The target is the Co2+/Mg2+ efflux protein ApaG from a Marinimicrobia bacterium.

Target sequence: MNKLDKINISCKSSYLEQRSDKSKHLYFFVYNIQILNESVKAYQLLSRYWEITDSNQNKQIIKGDGVVGEQPIIEPKQKFSYNSFCPLKTQFGTMKGYYIFRENSSGDEYKVKIPEFVLTVPNSIN

Starting minibinder sequence: EEELDEEERRERVMEIIEKLSEKTPLSEETKETIVDDFEEMYEDQGSDDLLLEVMHYLMMYIMENDDDPELEELFEAMLEFLEENPELLEALI

Predicted complex (target, then binder):
């Protein structure tokens, strides 16, 4: 059960050409996560789970406490946003996963899906 | 676990930055700017992993200033460090 529809997650990514190196098969992407708490209760982001898939169908699973060294408490009707990065060995991949949130008033925990998003080297600079 | 006062925390942040940049020609002026900006952004957050927060901030700072030659050598040094410490790289993703 326990899907929390009042936590809305949106994701954006972009390719960082100047820090990438095709000769080393190193493609750097930056991404932004925005989390909106539309409920009347406070939630604490406890942990994250990522499934990262590249163009060679290699999958990397990441599980960790918090995000970017933090376990933020997102107050009612507030947003939390953070940026991070993901290196790939291919020019295309995807990220998806979930966060575990704790409802502070009850101590109940909820798994909230992160919408899948694409990491891609653009075909055109225009 | 150990609680730091404001002055001790700042010194700890500077020590981390100096350690991560010891093999690069990063000016003292740039280090001070990074510490000031980090402290402003993270001043109200209790953190169990100061090293992770500082490393994440440095990586984002480098990426936001992608044409700064002073930062190019730092970026390469940090990539080498993360390649040798894959758990830390995963913690930053």
């Amino acid at each position: 059960m326990n899907k929390l529809d009042k936590i809305n997650i949106s994701c954006k990514s972009s390719y960082l050409e100047q820090r990438s190196d095709k000769s080393k098969h190193l493609y750097f992407f930056v991404y932004n996560i925005q989390i909106l708490n539309e409920s009347v209760k406070a939630y604490q982001l406890l942990s994250r789970y990522w499934e990262i898939t590249d163009s060679n169908q290699n999958k990397q699973i990441i599980k960790g406490d918090g995000v970017v060294g933090e376990q933020p408490i997102i107050e009612p009707k507030q947003k939390f946003s953070y940026n991070s990065f993901c290196p790939l060995k291919t020019q295309f991949g995807t990220m998806k996963g979930y966060y575990i949130f704790r409802e502070n008033s009850s101590g109940d925990e909820y798994k909230v899906k992160i919408p899948e998003f694409v990491l891609t080297v653009p075909n055109s600079i225009n | 676990e150990e609680e730091l006062d404001e002055e001790e925390r700042r010194e700890r942040v500077m020590e981390i930055i100096e350690k991560l940049s010891e093999k690069t020609p990063l000016s003292e002026e740039t280090k001070e700017t990074i510490v000031d900006d980090f402290e402003e952004m993270y001043e109200d957050q209790g953190s169990d992993d100061l090293l992770l927060e500082v490393m994440h901030y440095l990586m984002m700072y480098i990426m936001e200033n992608d044409d700064d030659p002073e930062l190019e050598e730092l970026f390469e040094a940090m990539l080498e460090f993360l390649e040798e410490n894959p758990e830390l790289l995963e913690a930053l993703i």

All structures and outcomes here come from computational predictions of the binding interface, not from measurements.

The first candidate makes the binder substitutions E53K, L71I and A91V, and computed binding stays about level with the starting design, our baseline. In helix 3, E53 lies near the target's E70, a like charge, while lysine rests against the target's G69. Removing that repulsion sounds helpful, but no net benefit appears. Binder position 71 still only grazes the target's R19, and position 91 keeps its hydrogen bond to the target's R48, which uses the binder's backbone.

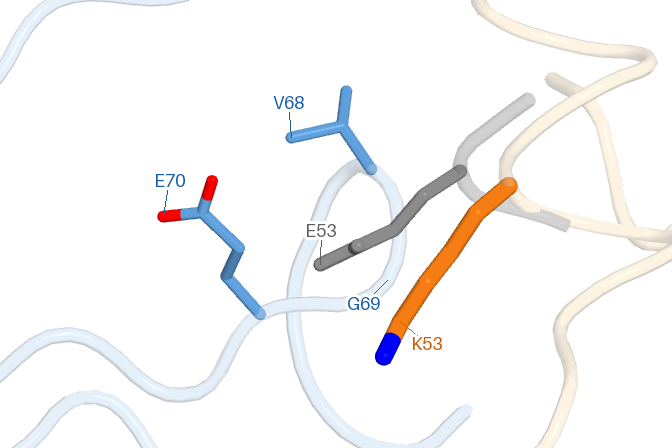
E53K near the target's V68, G69 and E70, with the old side chain in gray, the new one in orange and target residues in blue. Each close-up shows one of several predicted models, with close polar atoms joined by dashes; the discussion ignores those that don't recur across predictions.

With N65Y, F75L and I93M, computed binding goes down sharply. Binder loop position 65 loses its backbone hydrogen bond to the target's R19. In helix 4, F75 touches the target's R19 and F28, but leucine reaches only R19. At the binder's C terminus, methionine leaves the target's I62, and its backbone bonds to the target's Y31 instead of R48. Any of these could contribute.

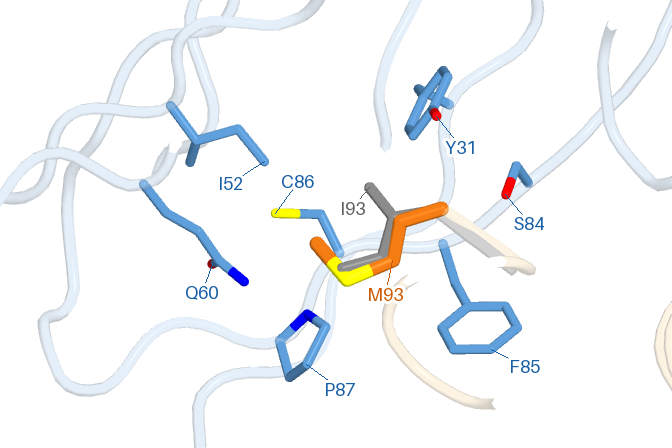
I93M among the target's Y31, I52, Q60 and S84 to P87.

Y42F with H56R leaves computed binding essentially unchanged. The binder's Y42, in helix 2, has only a marginal contact with the target's E70 to lose. In helix 3, arginine keeps the histidine's contact with the target's V68 but drops its hydrogen bond to the backbone of N83, so that bond seems dispensable here.

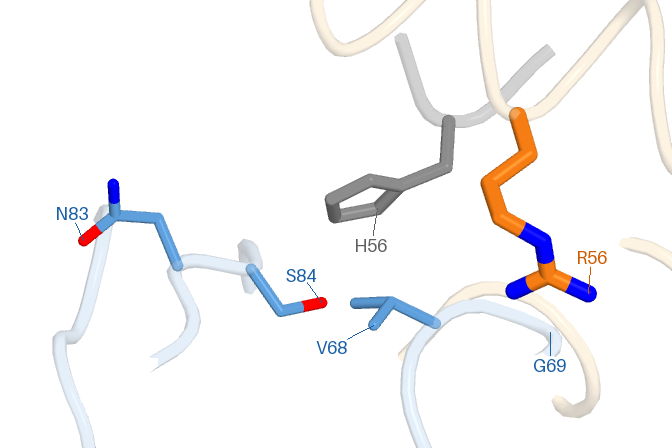
H56R beside the target's V68, G69, N83 and S84.

Next come Y42F, E72K and L79K, and computed binding holds steady. Binder positions 42 and 72 remain at the fringe of the interface. In helix 4, K79 keeps the leucine's contact with the target's F28 and adds L26, probably because lysine's long hydrocarbon stem can stand in for a nonpolar side chain.

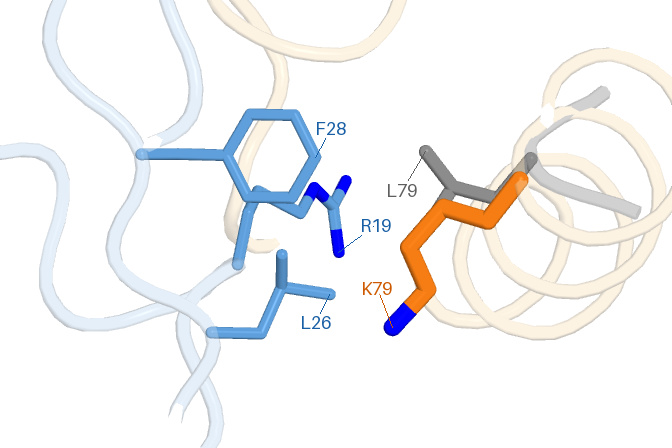
L79K with the target's R19, L26 and F28.

The candidate carrying D67H, F75D and I93L sends computed binding far down. Binder position 67 has no lasting hold on the target either way. Aspartate at 75 forms a salt bridge with the target's R19 but gives up F28. Leucine at 93 still touches the target's I62, yet its backbone bonds move from R48 to Y31 and W50. The salt bridge apparently cannot make up for the other changes.

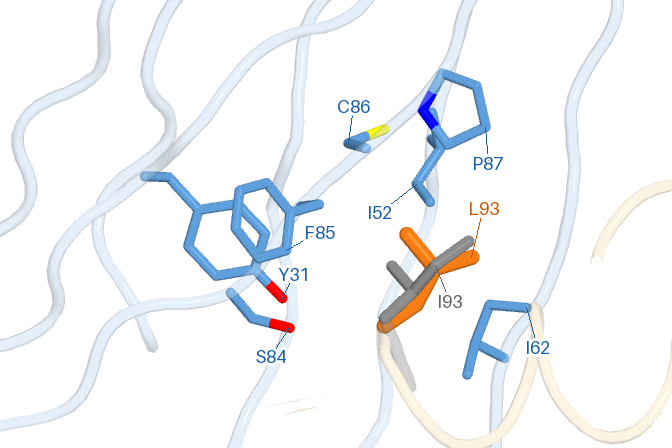
I93L among the target's Y31, I52, I62 and S84 to P87.

After E72D, F75W and L79Y, all in helix 4, computed binding is much the same. The binder's D72 gains a salt bridge to the target's R19 and a hydrogen bond to Q18. Tryptophan at 75 keeps both R19 and F28, and tyrosine at 79 touches the target's L26 as well as F28. Large rings seem to fit, though the added contacts bring no net gain, perhaps because the binder's I62 and M63 lose some of theirs.

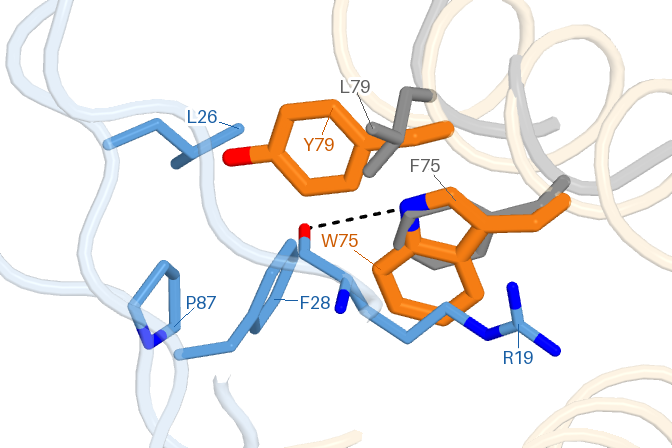
F75W and L79Y with the target's R19, L26, F28 and P87.

Combine I62Y, E90F and I93R, and computed binding goes down steeply. In the baseline, the binder's I62 holds the target's R19, while the binder's E90 and I93 bond through their backbones to the target's R48. This candidate cannot be placed reliably, so its contacts explain nothing. One possibility is that arginine suits neither the nonpolar surroundings of position 93 nor the nearby positive charge.

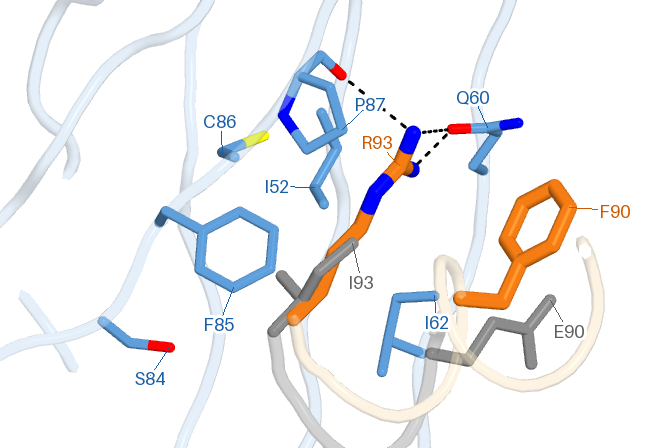
I93R and E90F with the target's I52, Q60, I62 and S84 to P87.

For F75K, L92A and I93V, computed binding also goes down a long way. The original side chains cover the target's F28, F85, I62 and P87, and the new arrangement is too uncertain to read. Shortening both terminal residues while removing an aromatic ring plausibly leaves too little nonpolar surface to bury.

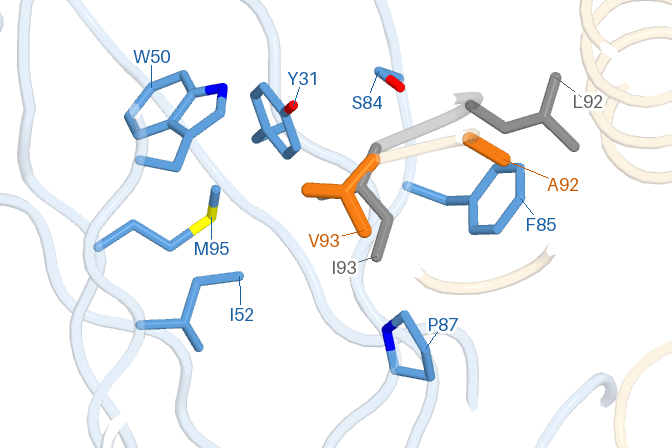
I93V and L92A with the target's Y31, W50, I52, S84, F85, P87 and M95.

M59T, L92D and I93N together bring computed binding down heavily. The binder's M59 in helix 3 and L92 in helix 5 both normally lie against the target's F85. No trustworthy complex emerges, but polar groups pay to shed their water, and an aromatic patch would offer them little in return.

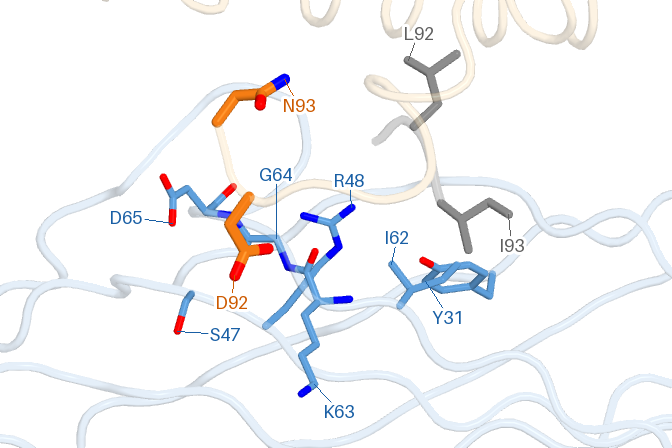
I93N and L92D, laid onto the earlier design's pose, near the target's Y31, S47, R48 and I62 to D65.

With E53D and E72N, computed binding shows no real change. The shorter aspartate withdraws from the target's E70, and asparagine turns a faint contact with the target's R19 into a hydrogen bond. Meanwhile the binder's I62 loses its backbone bond to R19, so the new bond may simply replace an old one.

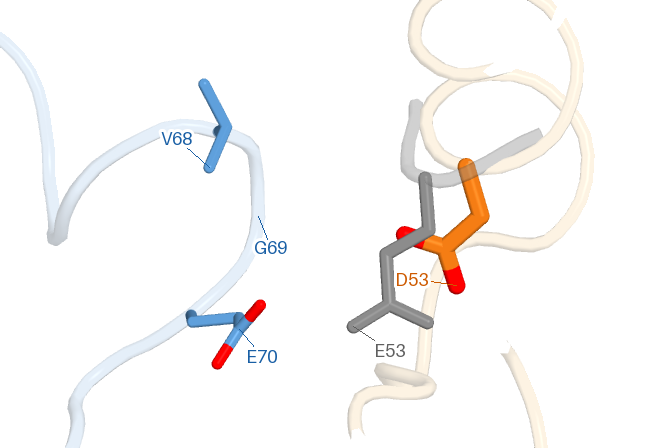
E53D near the target's V68, G69 and E70.

The next candidate has L52P, H56R and L89Q, and computed binding goes down. Proline, which tends to disrupt helices, loses the leucine's contact with the target's G69. In helix 5, glutamine leaves the target's F85 and only brushes Q60 and P87. Arginine at 56 again keeps the target's V68 without bonding to N83. Since H56R is tolerated alongside Y42F, the other two substitutions are the likelier causes.

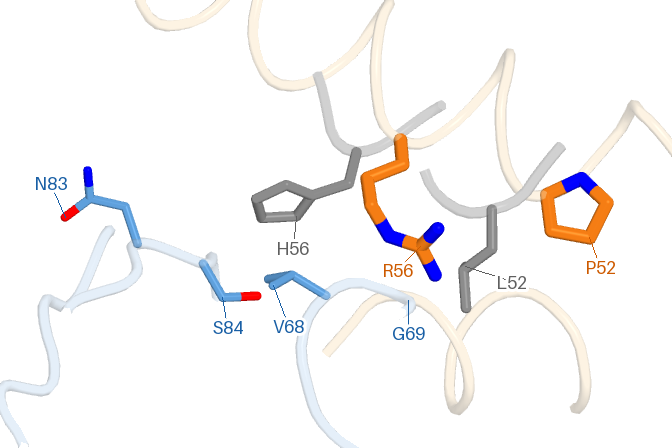
H56R and L52P beside the target's V68, G69, N83 and S84.

Under I62Q, F75I and I93S, computed binding goes down drastically. The binder's I62 and F75 ordinarily both touch the target's R19, and its I93 touches the target's I62 and P87. The prediction settles on no dependable arrangement, so lost nonpolar contact in both regions is only a guess.

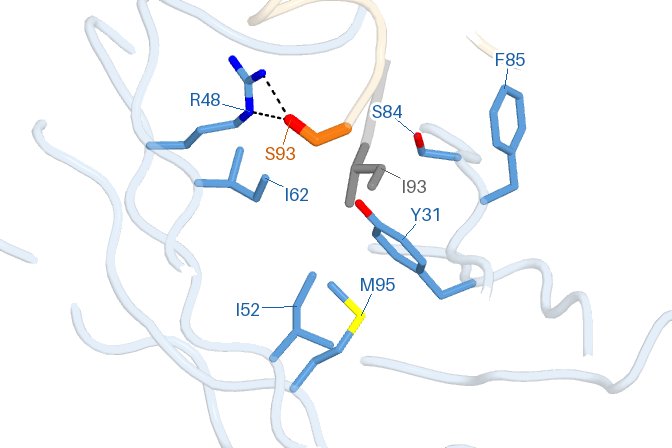
I93S with the target's Y31, R48, I52, I62, S84, F85 and M95.

H56G, M59W and I93M produce a large fall in computed binding. Again the binder's placement is uncertain. Glycine removes the side chain that meets the target's V68 and N83 and may loosen helix 3, while tryptophan may crowd the target's F85. I93M also belongs to an earlier weakened candidate, so the cause remains open.

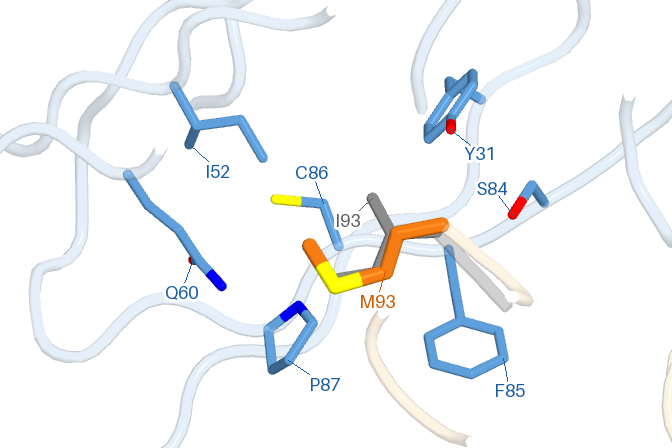
I93M with the target's Y31, I52, Q60 and S84 to P87.

Now take H56N, I62A and M63L, all in helix 3: computed binding goes up. Asparagine preserves the contact with the target's V68 and the bond to the backbone of N83. Alanine gives up the side-chain contact with the target's R19 but keeps the backbone bond. Leucine at 63 touches the target's L16 and R19, where methionine touches L16, F28, V30 and F85.

Farther away, the binder's D48 meets the target's Q71 and its D49 bonds backbone to backbone with G69, although its N65 releases R19. The more compact side chains may let the helix settle closer to the target's loop, but none can be credited alone. All three carry forward into the new baseline.

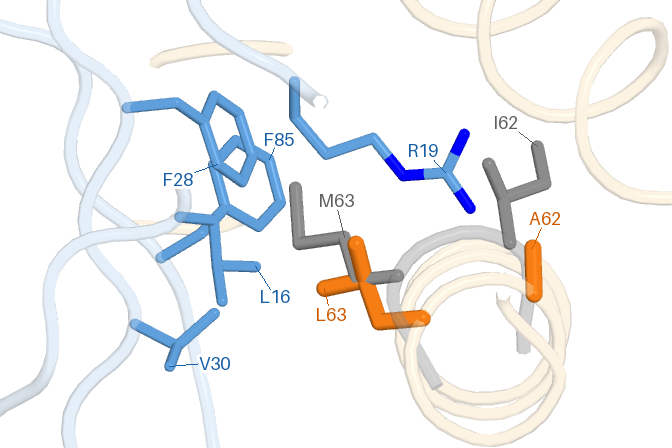
M63L and I62A with the target's L16, R19, F28, V30 and F85.

On that baseline, D48W and M60Q drive computed binding down severely. The binder's loop residue D48 touches the target's Q71 and bonds to the backbone of G69. Tryptophan does neither, and the neighboring D49 loses its bond too. Glutamine at 60 trades the methionine's packing along the target's N83, S84 and F85 for a hydrogen bond to N83's backbone, while the binder's N56 loses its own bond there. Both the loop pairing and the nonpolar packing may matter.

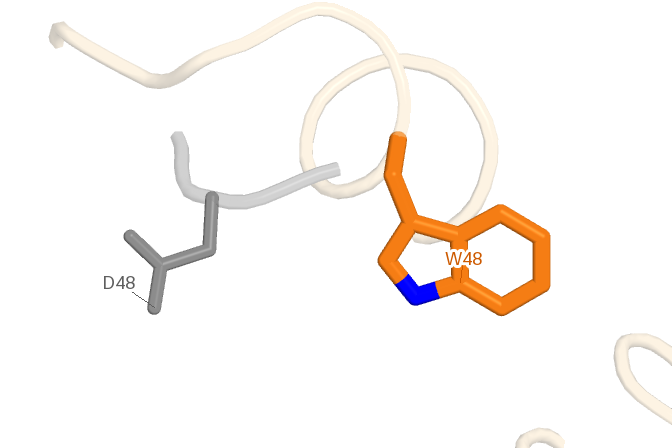
D48W, with the old binder laid onto the new pose and no target residue close enough to draw.

With L89I and I93Q, computed binding goes down by a wide margin. Isoleucine at 89 loses the target's F85, suggesting that shape matters as well as hydrophobicity. Glutamine at 93 leaves the target's I62, and its backbone switches from R48 to Y31 and W50, much like the shifts seen with methionine and leucine.

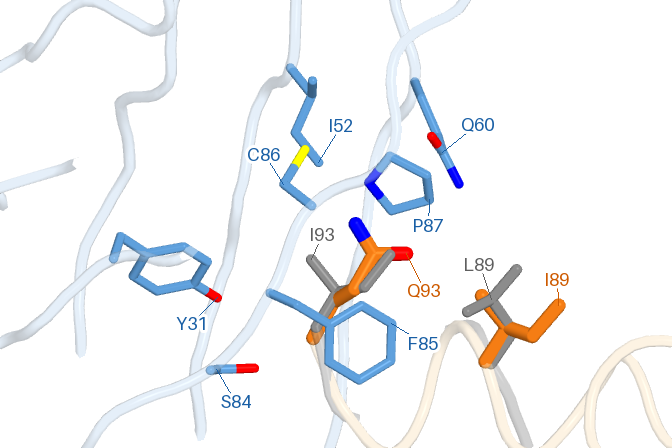
I93Q and L89I among the target's Y31, I52, Q60 and S84 to P87.

For L52I and E53Q, computed binding goes up. Isoleucine keeps the leucine's contact with the target's G69 and adds V68. Glutamate at 53 presses against the target's G69 and E70, whereas neutral glutamine only skims them and removes the repulsion. Earlier candidates relieve that repulsion without a gain, so the added packing or the changed baseline may be what counts. Both substitutions are kept.

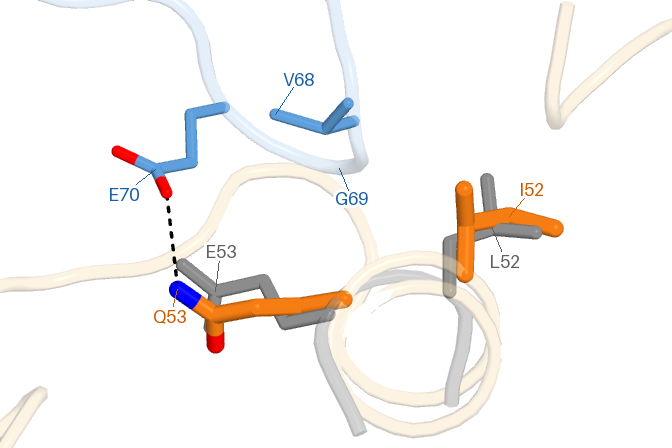
E53Q and L52I beside the target's V68, G69 and E70.

This candidate is the best overall. It carries L52I, E53Q, H56N, I62A and M63L, its modelled interface is confident, and its computed binding is above that of the starting design.

Final sequence: EEELDEEERRERVMEIIEKLSEKTPLSEETKETIVDDFEEMYEDQGSDDLLIQVMNYLMMYALENDDDPELEELFEAMLEFLEENPELLEALI

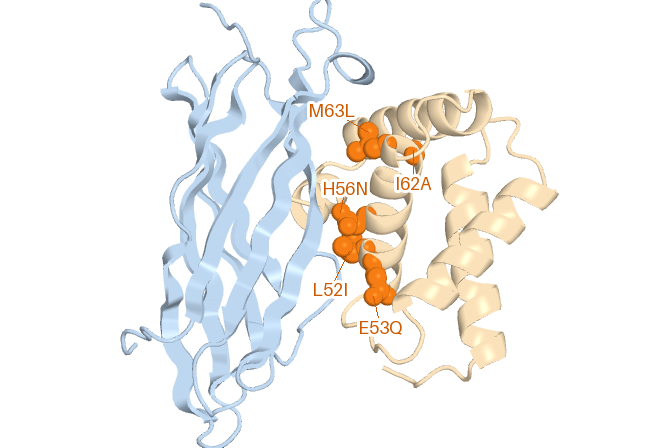
The final complex, with the target in pale blue, the binder in pale orange and side chains that differ from the start as orange spheres.

So what does this target want? The predictions favor nonpolar cover for its F85, supplied by the binder's M59, M60, L82, L89 and L92. Near the target's L16, R19 and F28, they favor leucine at binder position 63, an aromatic ring at 75 and a side chain with a sizeable hydrocarbon portion at 79. Alanine suffices at binder position 62, whose backbone holds R19. Along the target's V68 to Q71 loop, they favor the backbone pairing of the binder's D48 and D49, isoleucine at 52, neutral glutamine at 53 and asparagine at 56, which also reaches the target's N83.

The predictions also favor leaving the binder's C terminus intact, with its backbone bonded to the target's R48 and S84 and its I93 against the target's I62. Every candidate that replaces I93 is far weaker in computed binding, even with similar side chains, though each carries other substitutions too. By the same evidence, avoid polar residues facing the target's F85, proline or glycine in helix 3, and tryptophan at binder position 48. Extra salt bridges and hydrogen bonds to the target's R19 bring no predicted gain in these candidates.